Client: What is the target, and where does the antibody sit on it?

Consultant: It is an XRE family transcriptional regulator from Alphaproteobacteria, or possibly one domain of it. The site spans helices and adjoining loops, with an acidic patch, several arginines and some exposed hydrophobic surface.

Client: Here is the target sequence: MILRERIAKNLRRLRHATGLSQEELADRADVNRNYVGMLEREEHAATIDMLEKLAAVLEVDPIEFFRKDD

The starting antibody Fv is: VH: EVQLVESGGGLVQPGGSLRLSCAASGFTFSKHFMNWVRQAPGKGLEWVGEIKSKVISYTTHYAESVKGRFTISRDDSKNSLYLQMNSLKTEDTAVYYCARDFAVDTDSEDDDLDKGPWGQGTTVTVSS VL: DIVMTQTPLSLSVTPGQPASISCKSSQSLVDGHGFIALNWVLQKPGQSPQRLIYEASYRLSGVPDRFSGSGSGTDFTLKISRVEAEDVGVYYCMQDRDGVTFGQGTKLEIK

The two are predicted to dock like this:
């Protein structure tokens, strides 16, 4: 799925910029410990509500998850 | 290679205290939440508690059976996890395992890190 | 505390035959985002435990596809389509929605 791959790549990039591990980001977003890892492995579909929670922790606009590769 | 080595087990009387250590190597210890799990002789697994990373302020959580008696701590500079056990009971007799987080972590170069995140265990015997 | 109940507690299987293990939780393991906080763990004789499945149905790397997990809510199943000698050990379901709780374990033996 094109959007799953794009979200996975952008989520990994944005998370790395904060220095948070997958589990640390999940904890701060108050979601299951495996959620971030599953999104980055393209194993789960993200809801818009979930992307909003992650974006809040990462301090970015949720549109960043859909950013096309350069 | 990932290694977790527990130590400090032994024989102790009820009401006594004991401190377990876990030496970690082969991964970035400071980025992982750490857990203690125990297994009483002939019984199943029982989670003891978790300590989170520095970014999450080293927050701890404990199973009800040990809350108030056990304290988990860590020293990221020594790649070490600790379990302080006070007011020990005979029910605390078990093999104690040090374990990494239960998350499936793919941030490392090797997705196989979750194959062996548990140590070999150290035995605690509480008896009079 | 979320209580995890496994059935059966012991299972003896002829090699090549299927096996099925049930796990029931005292509370739903599905969170408000649809994640299922249910895992399966295997402890082989003389070894430390190892995780097989997370989020009810996702196999970890290196776990054979003869292992499959299913279920949602409070009822979960681990199936082994064709049991092999290397599958012997104790199987635990494990919830991680609120703290961590293991089931009692199911000992799998070869007939």

Consultant: The structures are computed, and every verdict on binding is a prediction drawn from a modeled interface, not a measurement. Antibody residues carry HC for heavy chain or LC for light chain, numbered sequentially along each. Residues without a chain label belong to the target.

Client: What do HC D101N and HC A103G, both in CDR-H3, do?

Consultant: Together they are predicted to improve binding. HC Asp101 holds a negative charge close to the target's Glu23, whereas neutral asparagine keeps the packing and adds a hydrogen bond. Glycine gives up alanine's packing against Glu23 and Arg33. Relief of repulsion is a plausible cause, though neither mutation is isolated. This variant becomes the current lead.

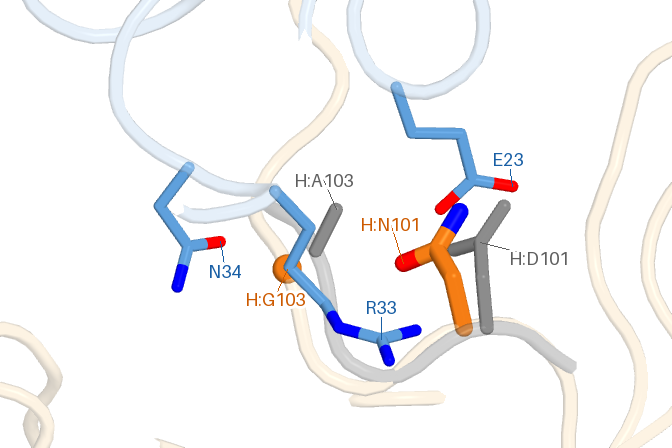
HC D101N and HC A103G near Glu23, Arg33 and Asn34, with old side chains gray, new ones orange and target residues blue. Each close-up shows one of several predicted models, with close polar atoms joined by dashes; the text follows the consensus of the predictions, so the two can differ.

Client: What about HC N101D with HC T106S?

Consultant: That variant ranks worse. Aspartate again puts like charge beside Glu23, in place of the hydrogen bond. HC Ser106 trades threonine's packing on Arg41 for a backbone hydrogen bond to Gln22, and HC Lys31 loses its bond to Ser21. The restored repulsion is the likelier cause.

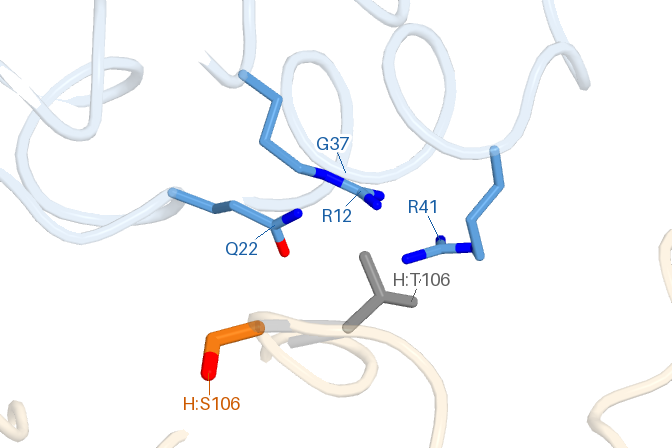
HC T106S with target Arg12, Gln22, Gly37 and Arg41.

Client: And LC A37S, in CDR-L1?

Consultant: Predicted binding is essentially unchanged. Alanine only grazes Asn32, while serine hydrogen-bonds to it, and LC Asp96 switches its hydrogen bond from Asn34 to Asn32. The polar contacts seem to rearrange without net benefit, so alanine stays.

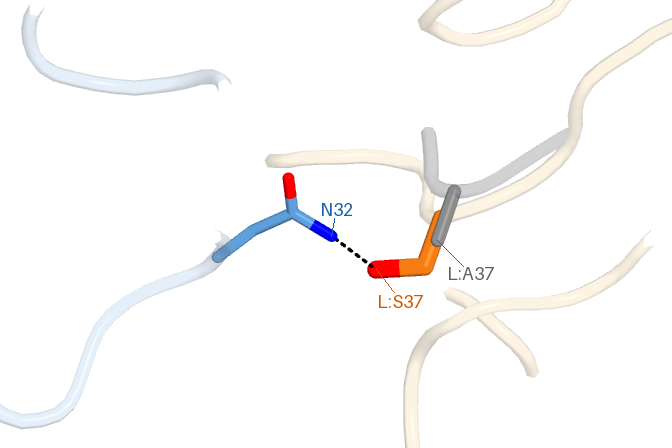
LC A37S beside target Asn32.

Client: How does HC S30K with LC Y58F fare?

Consultant: It ranks about level with the current lead and is not kept. At HC position 30 in CDR-H1, either side chain merely brushes Glu24. In CDR-L2, phenylalanine loses tyrosine's hydrogen bond to the Glu43 backbone but still rests against Met38 and Glu43, which suggests the hydroxyl is dispensable.

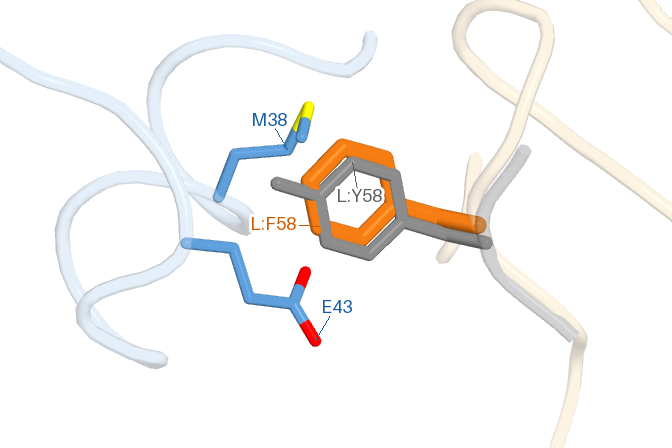
LC Y58F with target Met38 and Glu43.

Client: What happens with HC I56W, in CDR-H2?

Consultant: Predicted binding is greatly reduced. Isoleucine nestles against Glu24, Asp27 and Arg28. With tryptophan the complex cannot be placed reliably, so there are no new contacts to interpret. The indole may be too bulky for this spot.

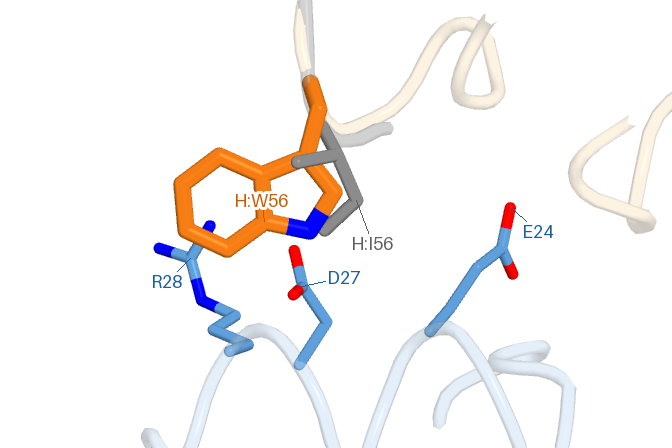
HC I56W with target Glu24, Asp27 and Arg28.

Client: Suppose HC F33K, HC I56N and LC F35M come together.

Consultant: That is a much poorer predicted binder. HC Phe33, in CDR-H1, lies across Glu23, Glu24 and Asp27. Lysine makes salt bridges to Glu23 and Asp27, but covers less of the patch and approaches the positive target Arg33, which loses its bridge to HC Glu50. HC Asn56 replaces isoleucine's packing with a hydrogen bond to Glu24. LC Met35 keeps phenylalanine's contacts and adds His44. This variant alone cannot apportion the blame.

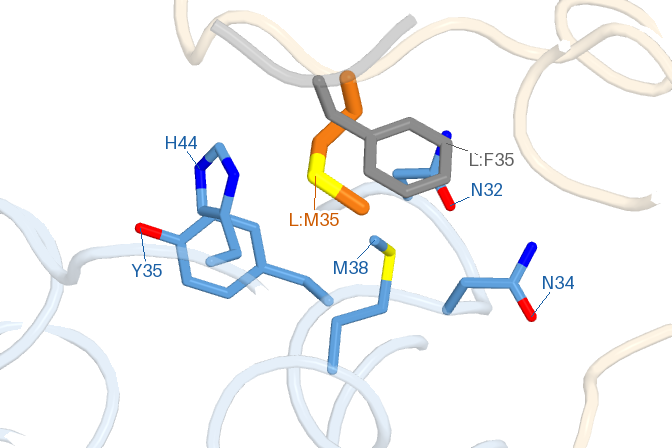
LC F35M among target Asn32, Asn34, Tyr35, Met38 and His44.

Client: What about HC F33I paired with HC I56W?

Consultant: The pair ranks far worse. Both original residues pack against the acidic patch, and no trustworthy arrangement emerges for their replacements. Tryptophan alone already brings a large predicted loss, so this says little about isoleucine at HC position 33.

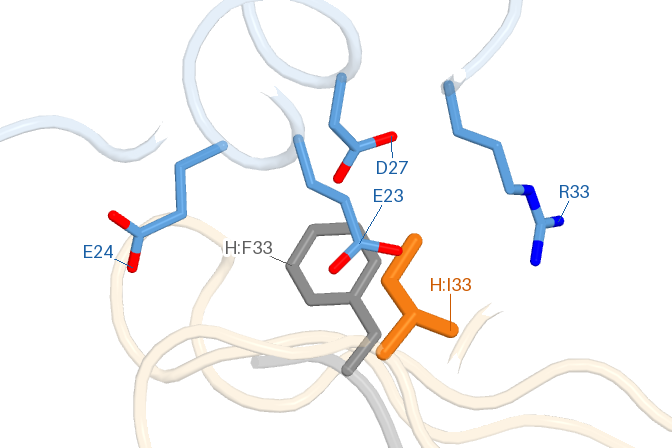
HC F33I with target Glu23, Glu24, Asp27 and Arg33.

Client: And HC T106H with LC D96R, the latter in CDR-L3?

Consultant: Predicted binding stays about the same. Histidine retains the packing on Arg41 and adds a backbone hydrogen bond to Gln22. LC Arg96 gives up aspartate's bond to Asn34 and lies against Arg33 despite their like charges. Elsewhere, LC Glu55 picks up Asn34, while HC Ile56 loses its packing on Glu24 and Arg28. Gains and losses may cancel, and neither mutation is carried forward.

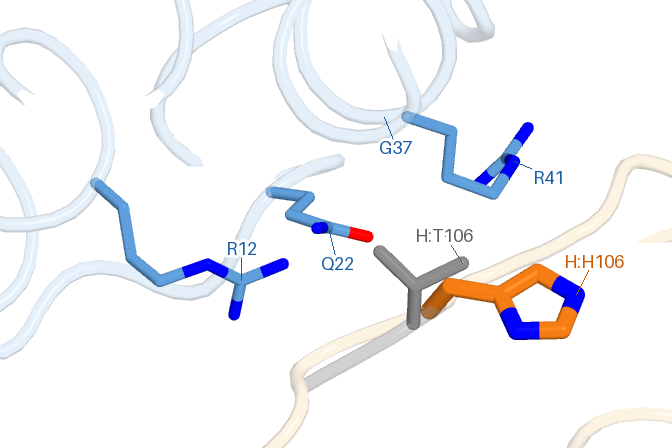
HC T106H with target Arg12, Gln22, Gly37 and Arg41.

Client: What comes of HC F33Y, LC F35E and LC Y54L?

Consultant: They are predicted to impair binding. HC Tyr33 preserves the ring's packing and adds a hydrogen bond to Asp27. However, LC Glu35, though bonded to the Asn32 backbone, loses phenylalanine's packing on Asn34 and Met38. In the framework, LC Leu54 loses tyrosine's contact with Met38 and its bond to Glu43. Uncovering the hydrophobic Met38 may be the main cost.

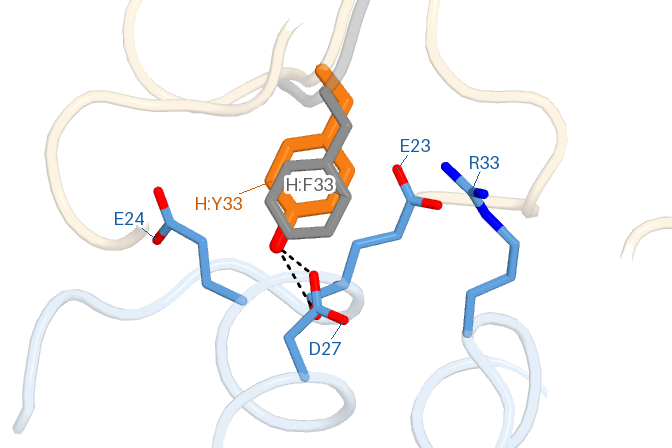
HC F33Y with target Glu23, Glu24, Asp27 and Arg33.

Client: How about HC F33R with LC H33T?

Consultant: Predicted binding is reduced. Arginine forms salt bridges with Glu23 and Asp27, but loses the ring's packing on Glu24 and Asp27 and brings positive charge against target Arg33. In CDR-L1, histidine contacts Tyr35, Asp49 and Met50 and hydrogen-bonds to Thr47, whereas threonine keeps only Met50. Either mutation could be responsible.

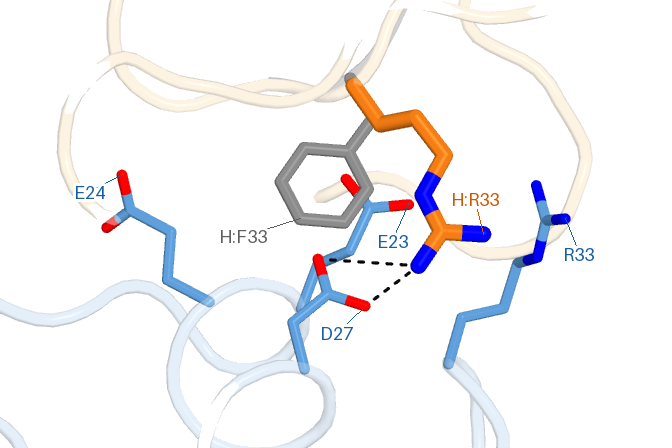
HC F33R with target Glu23, Glu24, Asp27 and Arg33.

Client: What do HC F33H, HC T106E and LC Y58H give?

Consultant: A poorer predicted binder. HC His33 hydrogen-bonds to Asp27 but lacks phenylalanine's broad packing. HC Glu106 exchanges contact with Arg41 for a backbone bond to Gln22, and LC His58 keeps Met38 while letting go of Glu43. Each position sheds packing, which may outweigh the new polar contacts.

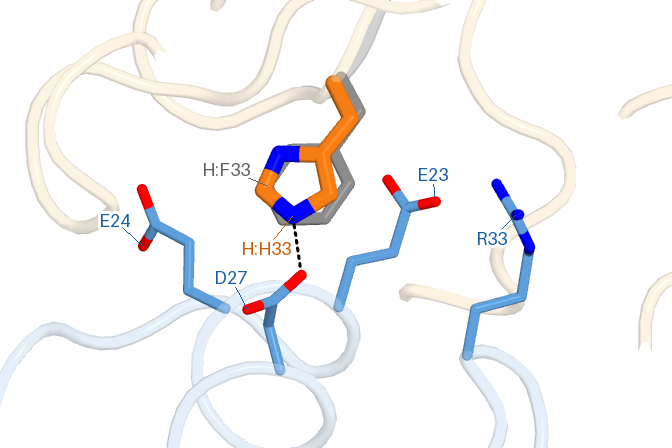
HC F33H with target Glu23, Glu24, Asp27 and Arg33.

Client: And LC F35M by itself?

Consultant: Predicted binding is improved. Like phenylalanine, this CDR-L1 methionine touches Asn32, Asn34, Tyr35 and Met38, but it also reaches His44. New hydrogen bonds link LC His33 to His44 and HC Thr106 to Arg41, although LC Asp96 loses its bond to Asn34. A flexible hydrophobic chain may follow this surface better than a rigid ring. The variant becomes the current lead, and it points to HC F33K, HC I56N or both as the trouble in the earlier combination.

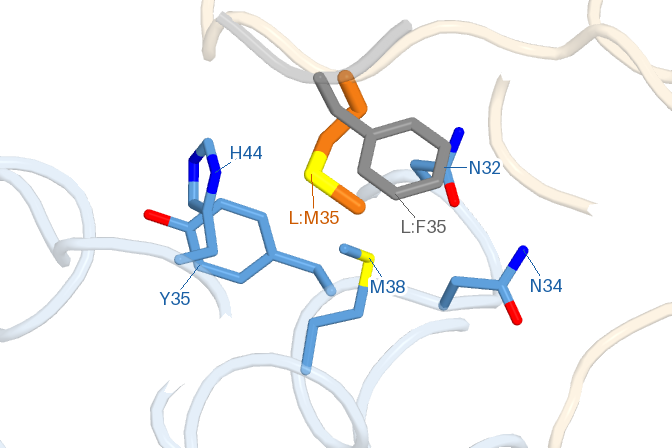
LC F35M with target Asn32, Asn34, Tyr35, Met38 and His44.

Client: What about HC V55A, HC N101G and HC T106S?

Consultant: This variant ranks better and becomes the current lead. In CDR-H2, alanine loses valine's contact with Leu20 but keeps Glu24 and the backbone bond to Arg28. HC Gly101 surrenders the hydrogen bond to Glu23, so that bond appears unnecessary. HC Ser106 keeps threonine's bonds to Gln22 and Arg41 and also packs against Arg41. Meanwhile, HC Glu50 loses both its unfavorable closeness to Glu23 and its salt bridge with Arg33. Smaller side chains may let the loops settle, but the contacts give no clear explanation and single out no mutation.

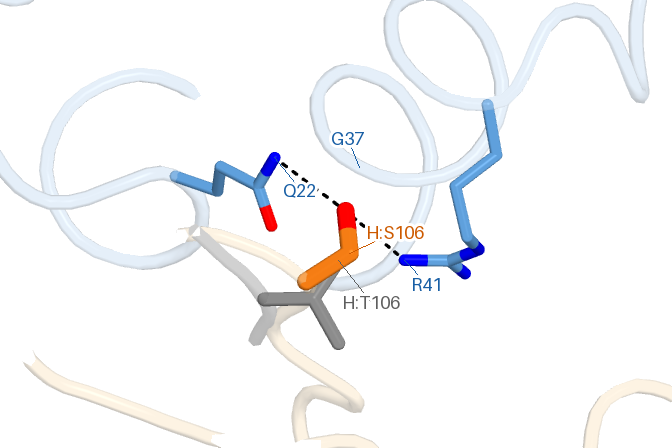
HC T106S with target Gln22, Gly37 and Arg41.

Client: How does HC F102R, in CDR-H3, compare?

Consultant: It is predicted to impair binding severely. Phenylalanine only skims Glu23, Arg33 and Asn34. Arginine gains a hydrogen bond to Asn34 but presses against Arg33, which regains its bridge to HC Glu50 and loses its packing with LC Asp96. Repulsion between the arginines is a likely cause.

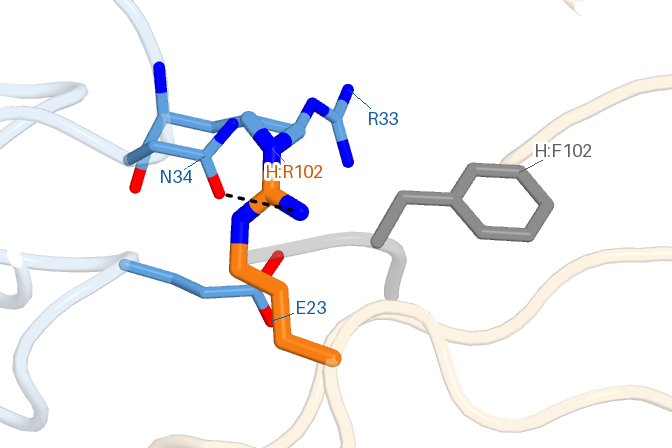
HC F102R near target Glu23, Arg33 and Asn34, with the old binder overlaid on the new pose.

Client: And HC G103E?

Consultant: It ranks far worse. Glycine makes a backbone hydrogen bond to Glu23. Glutamate loses it and sets a negative charge beside Glu23, although it forms a salt bridge with Arg33. Repulsion and crowding probably cost more than that bridge returns.

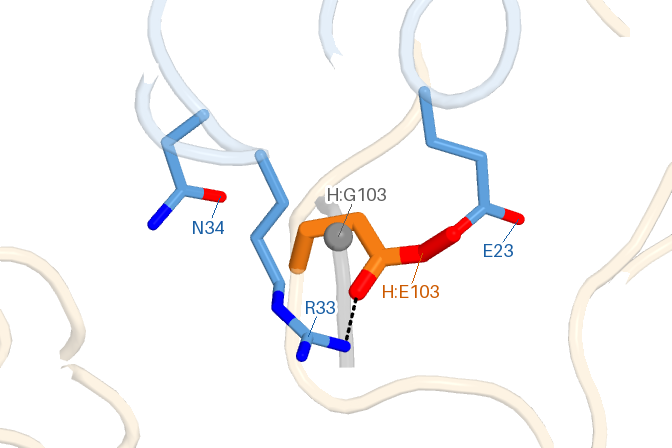
HC G103E with target Glu23, Arg33 and Asn34.

Client: What is the effect of HC A55D, HC G103Y and LC D96Q?

Consultant: Predicted binding is reduced. HC Asp55 regains contact with Leu20 but puts like charge near Glu24. HC Tyr103 packs against Glu23 and Arg33 at the expense of glycine's backbone bond, and LC Gln96 loses aspartate's salt bridge and packing with Arg33. Any of these could contribute, and new salt bridges from HC Lys31 and HC Glu50 apparently do not compensate.

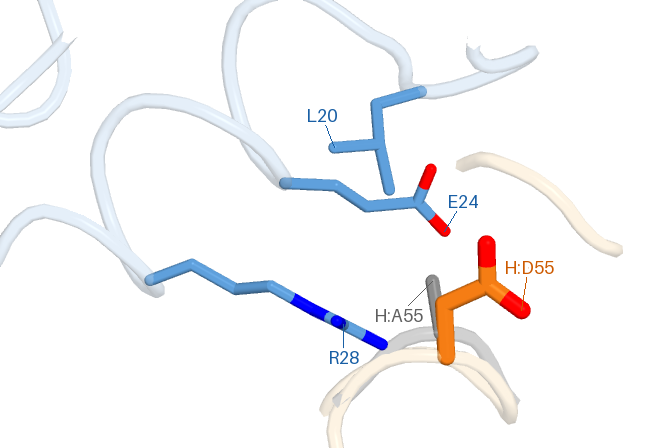
HC A55D with target Leu20, Glu24 and Arg28.

Client: Which design is best overall?

Consultant: The current lead, which differs from the start by HC V55A, HC D101G, HC A103G, HC T106S and LC F35M. It is a far better predicted binder than the starting design, and its interface is modeled with confidence.

Its sequence is: VH: EVQLVESGGGLVQPGGSLRLSCAASGFTFSKHFMNWVRQAPGKGLEWVGEIKSKAISYTTHYAESVKGRFTISRDDSKNSLYLQMNSLKTEDTAVYYCARGFGVDSDSEDDDLDKGPWGQGTTVTVSS VL: DIVMTQTPLSLSVTPGQPASISCKSSQSLVDGHGMIALNWVLQKPGQSPQRLIYEASYRLSGVPDRFSGSGSGTDFTLKISRVEAEDVGVYYCMQDRDGVTFGQGTKLEIK

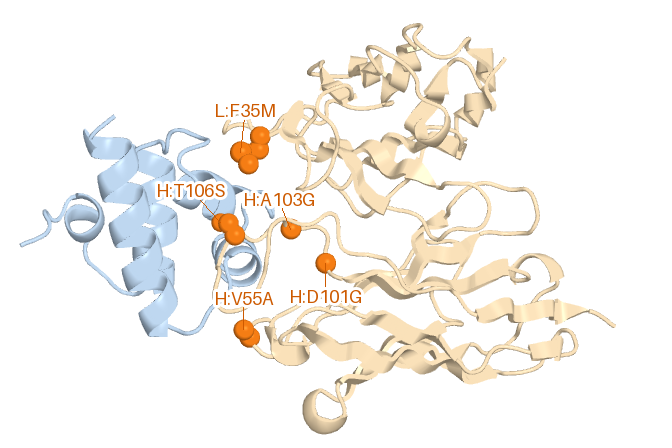
The whole final complex, with the target pale blue, the binder pale orange and side chains that differ from the start as orange spheres.

Client: So what does this target want from a binder?

Consultant: Over the acidic patch of Glu23, Glu24 and Asp27, the predictions favor packing from aromatic HC Phe33 and medium-sized, aliphatic HC Ile56, supported by a salt bridge from HC Lys52 and a hydrogen bond from HC Ser53. In CDR-H3 they favor small, uncharged residues: glycine at HC positions 101 and 103 beside Glu23, and HC Ser106 at Gln22 and Arg41, though these arrive in combinations. HC Asp107 pairs with Arg12 and Arg15, and LC Asp96 with Arg33.

Around Met38 they favor hydrophobic cover from flexible LC Met35 and the rings of LC Tyr54 and LC Tyr58, with LC Glu55 bonding to Asn32 and Asn34.

They disfavor tryptophan at HC position 56, acids at HC positions 101 and 103, arginine at HC position 102, and variants that trade broad packing for polar contacts. Glu23 and Arg33 lie close together, so a charge that attracts one risks repelling the other.